Changing a nanobody against a Frateuria DUF3293 domain-containing protein

A cysteine on the first helix of the target, a DUF3293 domain-containing protein from Frateuria, marked the site, with two arginines beside it. The rest of the surface comprised a short loop and a leucine-bearing strand near the C terminus.

Target sequence: MDDELLRAYCRSAYRVRLHSGGAAIIRIGEPLPAALRPLAGDRDWGFFTAWNPRSRPQSAKANRQAQRQLLADLQDDASLDVHPALGCGTDGWREPSFWIVGIAPATLQQLGERYGQNAWLSGHGAGTAGLRLG

Starting nanobody: EVQLVESGGGLVQAGGSLRLSCVASGITIRNLLMAWYRQPPGNERDWVATIYGSSIAYADSVKGRFTVSRDNAKNTLYLQMNSLEPEDTATYYCWDNENDIWGQGTLVTVSS

Here is the predicted structure of the unmutated complex.
């Protein structure tokens, strides 16, 4: 992990789409936004993407296919609540993502290995959002 | 029990320097992602810097003036603050990302 990549993660806005319209923003080192707290309850959650494995740009087609496979994997577990989300960098970088409630940290680690992801977020309930590195 | 204890805060004149310490107990910080945050009076907590392994990231407002380091033998995270200005006045906290543990904070007051 180089300093520039670490800084990019720490400065990013992790947007979760709300059913009512608009978005709630998760930020590393901050509590879960109030709008998301009822959805999270007292459960573990993650913020995860299948886009650009190993932080290497892929074609839009390849990325959409990987993201569809990730959604299918998540939907196979009926205990998970999956919400559309978007990782947003300060330089205009954007990455379709999911906010996933009910997912264990160990399961996120396994997904990170399967989808070649260098980093994701995790947290518990209204607690502080943490950066996890694969 | 995991605890983080910050120290080294105090009153300093603008242009001065301070070194803050964050001593950890109940956990080894060697390879953890840890961070410094600050809360100016009457404001929300702001990110200052993050360290993970040999990688260090700084907020724009402190880059070039503040330096993070870690002494693994003393299980201590440091924040060296140089060229301090009144806008650096805040309570400074260290954070253990993995365990979601915060210290109690140490107050830094920079007078003009």
């Amino acid at each position: 992990m180089d300093d520039e990549l670490l800084r990019a993660y720490c400065r990013s806005a992790y947007r979760v789409r709300l059913h009512s319209g608009g978005a709630a923003i998760i930020r590393i080192g901050e509590p879960l936004p109030a709008a998301l707290r009822p959805l999270a309850g007292d459960r573990d959650w993650g913020f995860f993407t299948a886009w650009n494995p190993r932080s290497r740009p892929q074609s839009a087609k390849a990325n959409r296919q990987a993201q569809r496979q990730l959604l299918a994997d998540l939907q196979d577990d009926a205990s998970l609540d999956v919400h559309p989300a978007l990782g947003c960098g300060t330089d205009g970088w954007r990455e379709p993502s999911f906010w996933i409630v009910g997912i264990a940290p160990a399961t996120l680690q396994q997904l990170g290995e399967r989808y070649g992801q260098n980093a994701w977020l995790s947290g518990h309930g209204a607690g502080t959002a943490g950066l996890r590195l694969g | 029990e995991v605890q983080l204890v910050e120290s080294g805060g105090g009153l300093v004149q603008a242009g001065g320097s301070l070194r803050l310490s964050c001593v950890a107990s109940g956990i080894t910080i060697r390879n953890l992602l840890m961070a410094w945050y600050r809360q100016p009076p009457g404001n929300e907590r702001d990110w200052v810097a993050t360290i993970y392994g040999s990688s260090i990231a700084y907020a724009d407002s402190v880059k070039g003036r503040f330096t993070v380091s870690r002494d693994n033998a003393k299980n201590t995270l440091y924040l060296q603050m140089n060229s301090l200005e009144p806008e650096d006045t805040a309570t400074y906290y260290c954070w253990d990302n993995e365990n979601d543990i915060w210290g109690q904070g140490t107050l830094v007051t920079v007078s003009s």

Numbering is sequential along each chain and follows no antibody scheme. Initially the binder's CDR2 and framework covered the helix, while CDR3 lay against the loop and strand. Each step was made on the baseline, the best design up to that point. All structures and outcomes here were computed, and none was checked at the bench.

1. The first change was Y to W at position 52, in CDR2, where the tyrosine rested on target L133. Predicted affinity fell sharply. The variant could not be placed reliably on the target; the larger indole may have been a poor fit beside that leucine.

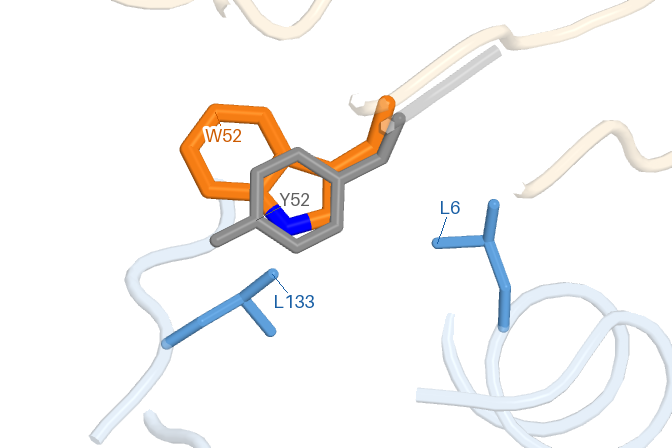
Y to W at position 52, with the old side chain gray, the new one orange, and target L6 and L133 blue. In every panel, a dashed line is a polar contact in that particular model; the discussion ignores those that don't recur across predictions.

2. In CDR3, D to Q at position 100 replaced an aspartate that lay against target T128 and hydrogen-bonded to both its side chain and backbone. This was expected to hurt badly. No dependable pose emerged, but a longer, neutral amide plausibly could not reproduce the short carboxylate's bonds.

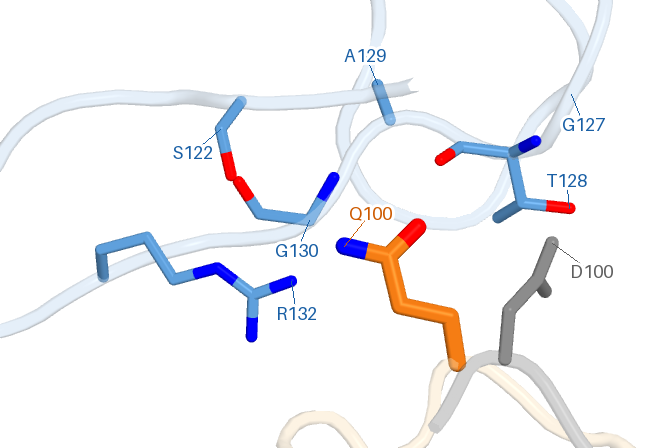
D to Q at position 100, near target T128, G130 and R132.

3. This step paired S to L at position 55, in CDR2, with D to S at position 100. The old serine hydrogen-bonded to the backbone of target M1, and the aspartate to T128. Predicted affinity fell, and the complex was uncertain. Either change could have cost a hydrogen bond.

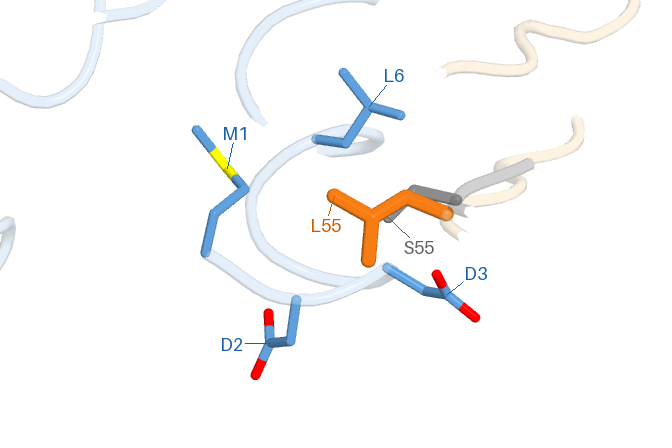
S to L at position 55, with target M1, D2, D3 and L6.

4. D to L at position 100 exchanged the partner of target T128 for a nonpolar residue of similar shape. The change was expected to hurt. Its contacts were unresolved, though a leucine side chain cannot hydrogen-bond, which suggests that shape alone was insufficient here.

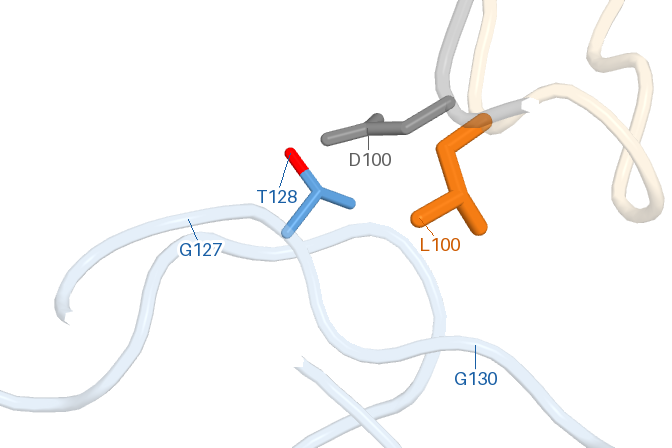
D to L at position 100, beside target G127, T128 and G130.

5. With Y to L at position 52, an aliphatic side chain replaced the ring touching target L133. There was a large fall in predicted affinity, and no trustworthy pose. Leucines often pack well together, so the position probably needed something more specific than hydrophobicity.

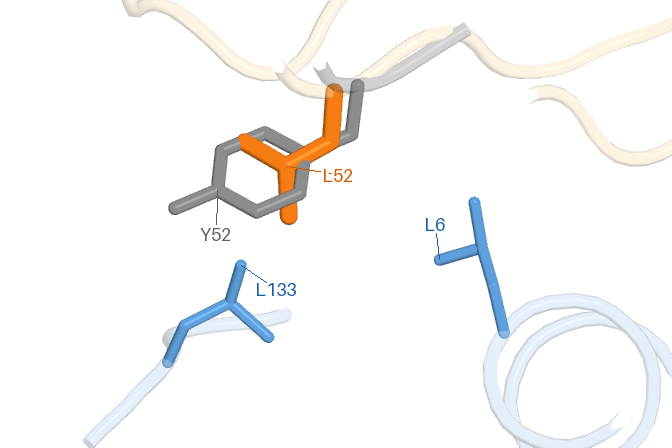
Y to L at position 52, with target L6 and L133.

6. T to V at position 50 altered a CDR2 residue seated against L6 and C10 on the target helix. Predicted affinity fell. The binder's placement was doubtful, but since valine essentially trades threonine's hydroxyl for a methyl, the hydroxyl may have supported the local structure.

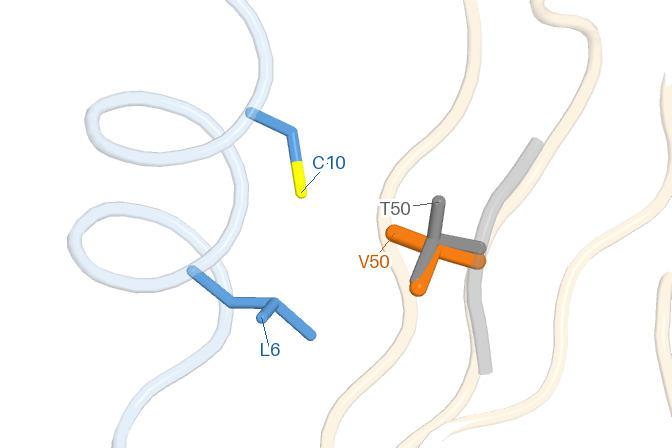
T to V at position 50, facing target L6 and C10.

7. Next came S to T at position 55, where serine bonded to the backbone of target M1. Predicted affinity held about level, so the starting design remained the baseline. Threonine kept the bond and added packing against target D2, D3 and L6, while binder L33 gained contact with target L133. The extra contacts apparently counted for little.

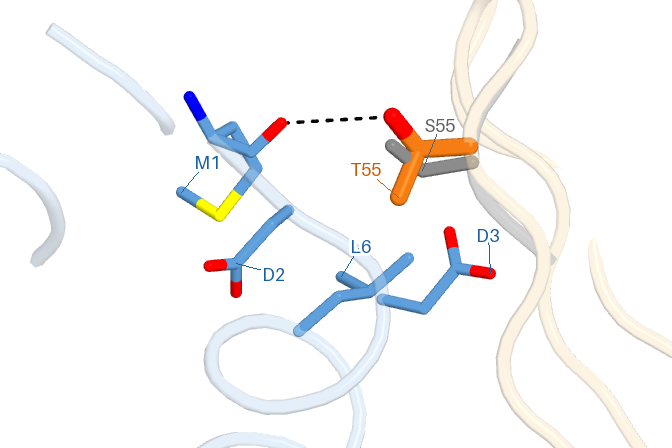
S to T at position 55, among target M1, D2, D3 and L6.

8. G to R at position 53 replaced a CDR2 glycine that had no consistent contact with the target. Predicted affinity rose greatly, and this became the baseline. The arginine made no lasting contact either, so the contacts did not explain the gain. It may have restrained the loop or offered distant attraction to the target's acidic N-terminal residues.

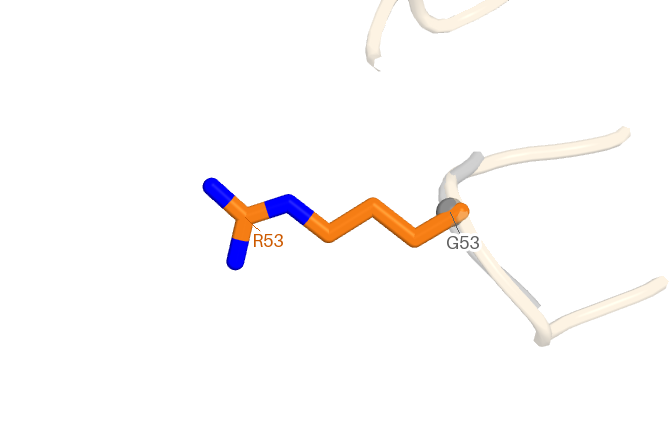
G to R at position 53, with no target residue near enough to draw.

9. On the R53 baseline, Y to I at position 58 accompanied N to G at position 97. The backbone of Y58, in CDR2, bonded to target R7; N97, in CDR3, touched target G130 and bonded to the L131 backbone. Together the changes were expected to hurt severely, and they left no reliable pose. Losing the asparagine's bond was a plausible cause, but neither change was isolated.

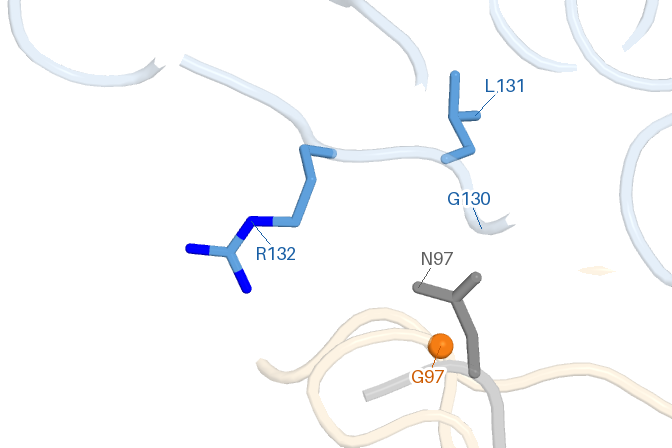
N to G at position 97, alongside target G130, L131 and R132.

10. Y to F at position 52 removed only the hydroxyl from the ring lying on target L133. Predicted affinity fell. Phenylalanine still touched L133 and also reached target M1, so lost packing was no explanation. The hydroxyl seemed to matter, although no hydrogen bond from it to the target had been identified.

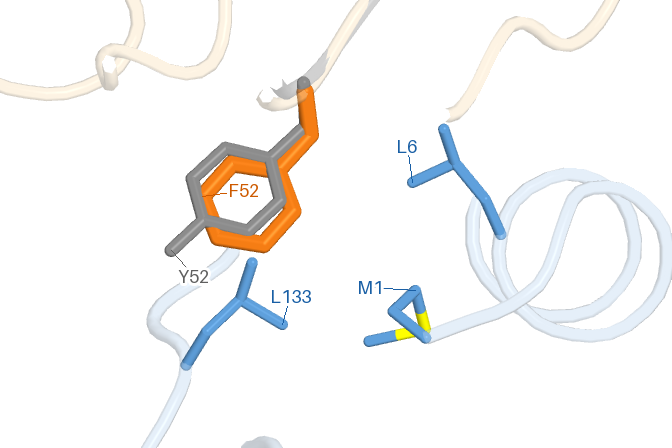
Y to F at position 52, with target M1, L6 and L133.

11. N to Y at position 97 put a ring in place of the amide that sat on target G130 and bonded to the L131 backbone. A steep fall in predicted affinity followed. The new contacts could not be established; tyrosine was probably unable to make the same short-range bond to the strand.

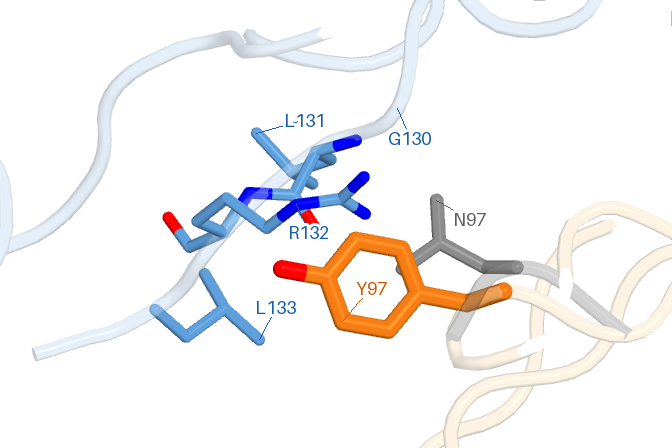
N to Y at position 97, laid onto the baseline pose beside target G130, L131, R132 and L133.

12. This step combined L to I at position 33, in CDR1, with Y to W at position 58. The leucine touched target L131, and the tyrosine's backbone bonded to target R7. The pair was expected to help, and both joined R53 in the baseline. I33 contacted both L131 and L133, while W58 kept the backbone bond. Isoleucine's branching may have suited the two leucines, though the credit could not be divided.

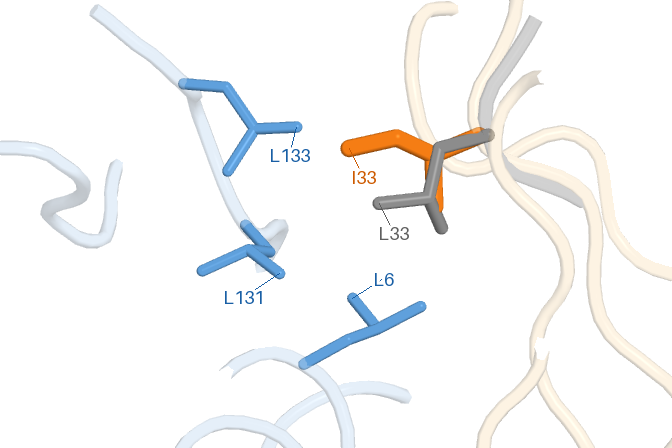
L to I at position 33, near target L6, L131 and L133.

13. Two CDR2 changes came together, Y to V at position 52 and A to Q at position 57. The tyrosine lay on target L133, and the alanine against L6 and R7. Predicted affinity fell a long way, with no convincing arrangement of the complex. Loss of the tyrosine, crowding of the helix by glutamine, or both could have been responsible.

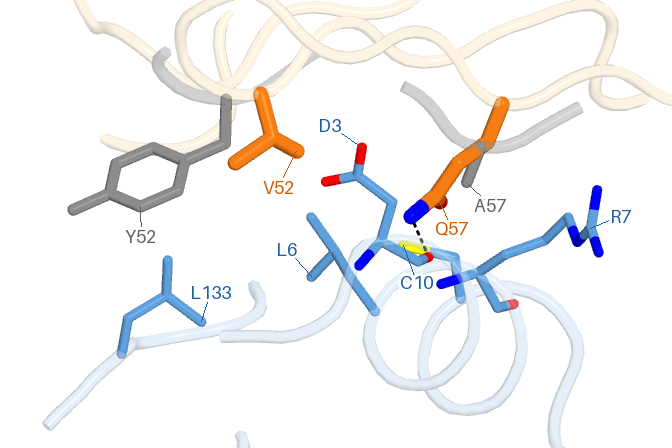
A to Q at position 57 and Y to V at position 52, with target L6, R7 and L133.

14. Y to I at position 52 was coupled with W to F at position 95. The tyrosine met target L133, while the CDR3 tryptophan spanned target I28, G29 and T128. This was expected to hurt greatly, and the pose was uncertain. A smaller ring might not have bridged those loops, but replacing Y52 could have been enough by itself.

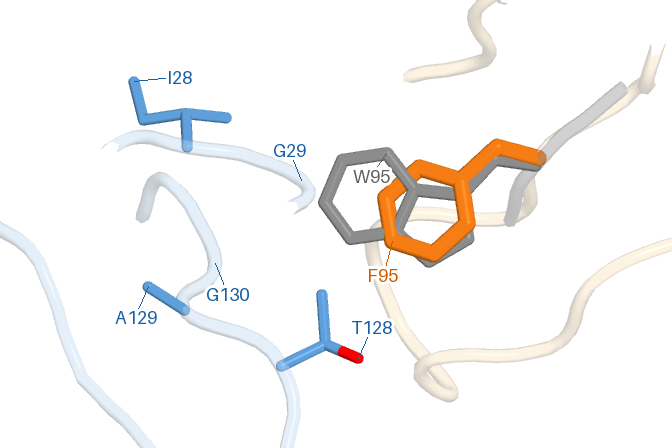
W to F at position 95, laid onto the baseline pose near target I28, G29 and T128.

15. N to L at position 97 replaced the asparagine that packed against target G130 and L131 and bonded to the latter's backbone. Predicted affinity fell heavily. No contacts could be assigned with confidence, but leucine is close to asparagine in size, which pointed to the missing amide as the cause.

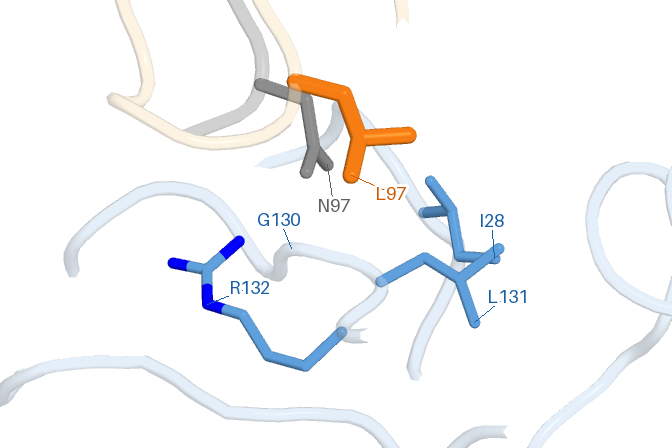
N to L at position 97, with target I28, G130, L131 and R132.

16. W to E at position 58 changed a residue whose backbone bonded to target R7. Predicted affinity rose, and E58 entered the baseline alongside I33 and R53. Glutamate made the same backbone bond and no salt bridge, leaving the gain unexplained by contacts. Perhaps it suited an exposed position, or felt target R7 and R11 at long range.

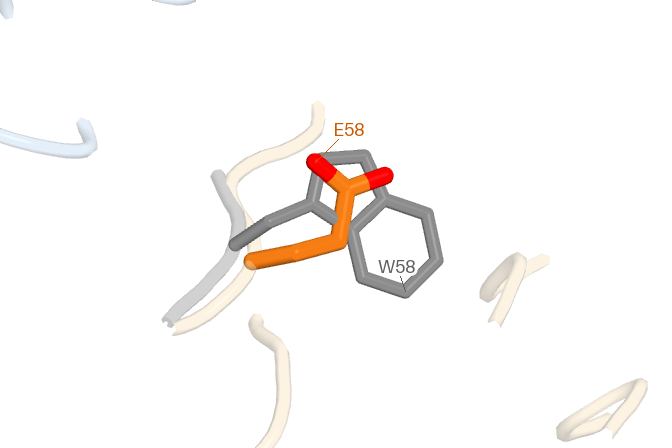
W to E at position 58, with no target residue within drawing distance.

17. I to T at position 56 made a CDR2 residue more polar; the isoleucine had bonded through its backbone to target D3. Predicted affinity was essentially unchanged, and the baseline kept I56. Threonine preserved the bond, which presumably depended little on which of these side chains was present.

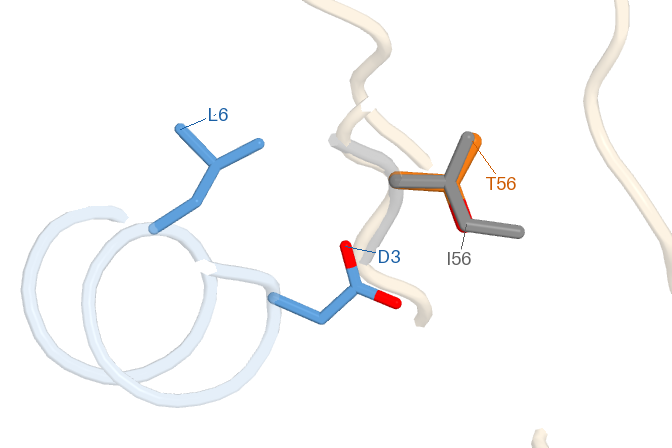
I to T at position 56, beside target D3 and L6.

The best design came from step 16, with a confidently modelled interface and a predicted affinity far above the start. Its net changes were L to I at position 33, G to R at position 53 and Y to E at position 58.

Final nanobody: EVQLVESGGGLVQAGGSLRLSCVASGITIRNLIMAWYRQPPGNERDWVATIYRSSIAEADSVKGRFTVSRDNAKNTLYLQMNSLEPEDTATYYCWDNENDIWGQGTLVTVSS

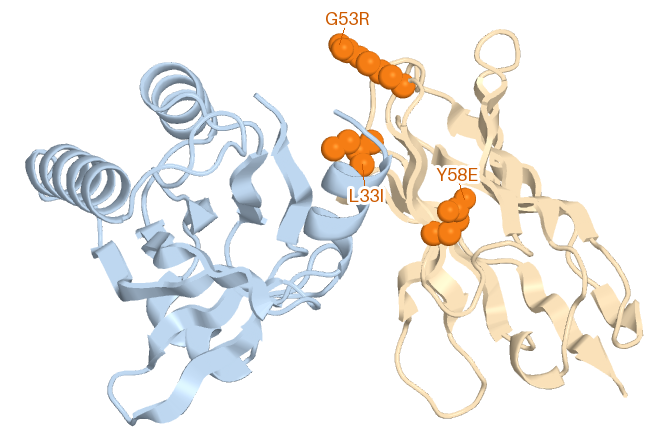
The final complex, with the target pale blue, the binder pale orange, and side chains differing from the start as orange spheres.

Along the target's terminal strand and the loop leading into it, the predictions favored short polar side chains: binder N97 for the L131 backbone and binder D100 for T128. Against target L133 they preferred tyrosine at binder position 52 to every substitute tried, with I33 packing nearby. Binder W95 and Y37 covered target I28 and G29, though neither was changed alone.

On the target helix, the favored design set T50 and A57 against L6, with the untested framework residues W47 over C10 and D60 salt-bridged to R7 and R11. Serine or threonine served at binder position 55, and isoleucine or threonine at 56. Arginine at 53 and glutamate at 58 were expected to help despite lacking steady side-chain contacts. The predictions argued against replacing Y52, putting valine at 50, or exchanging the compact hydrogen-bonding groups at 97 and 100 for longer or nonpolar ones.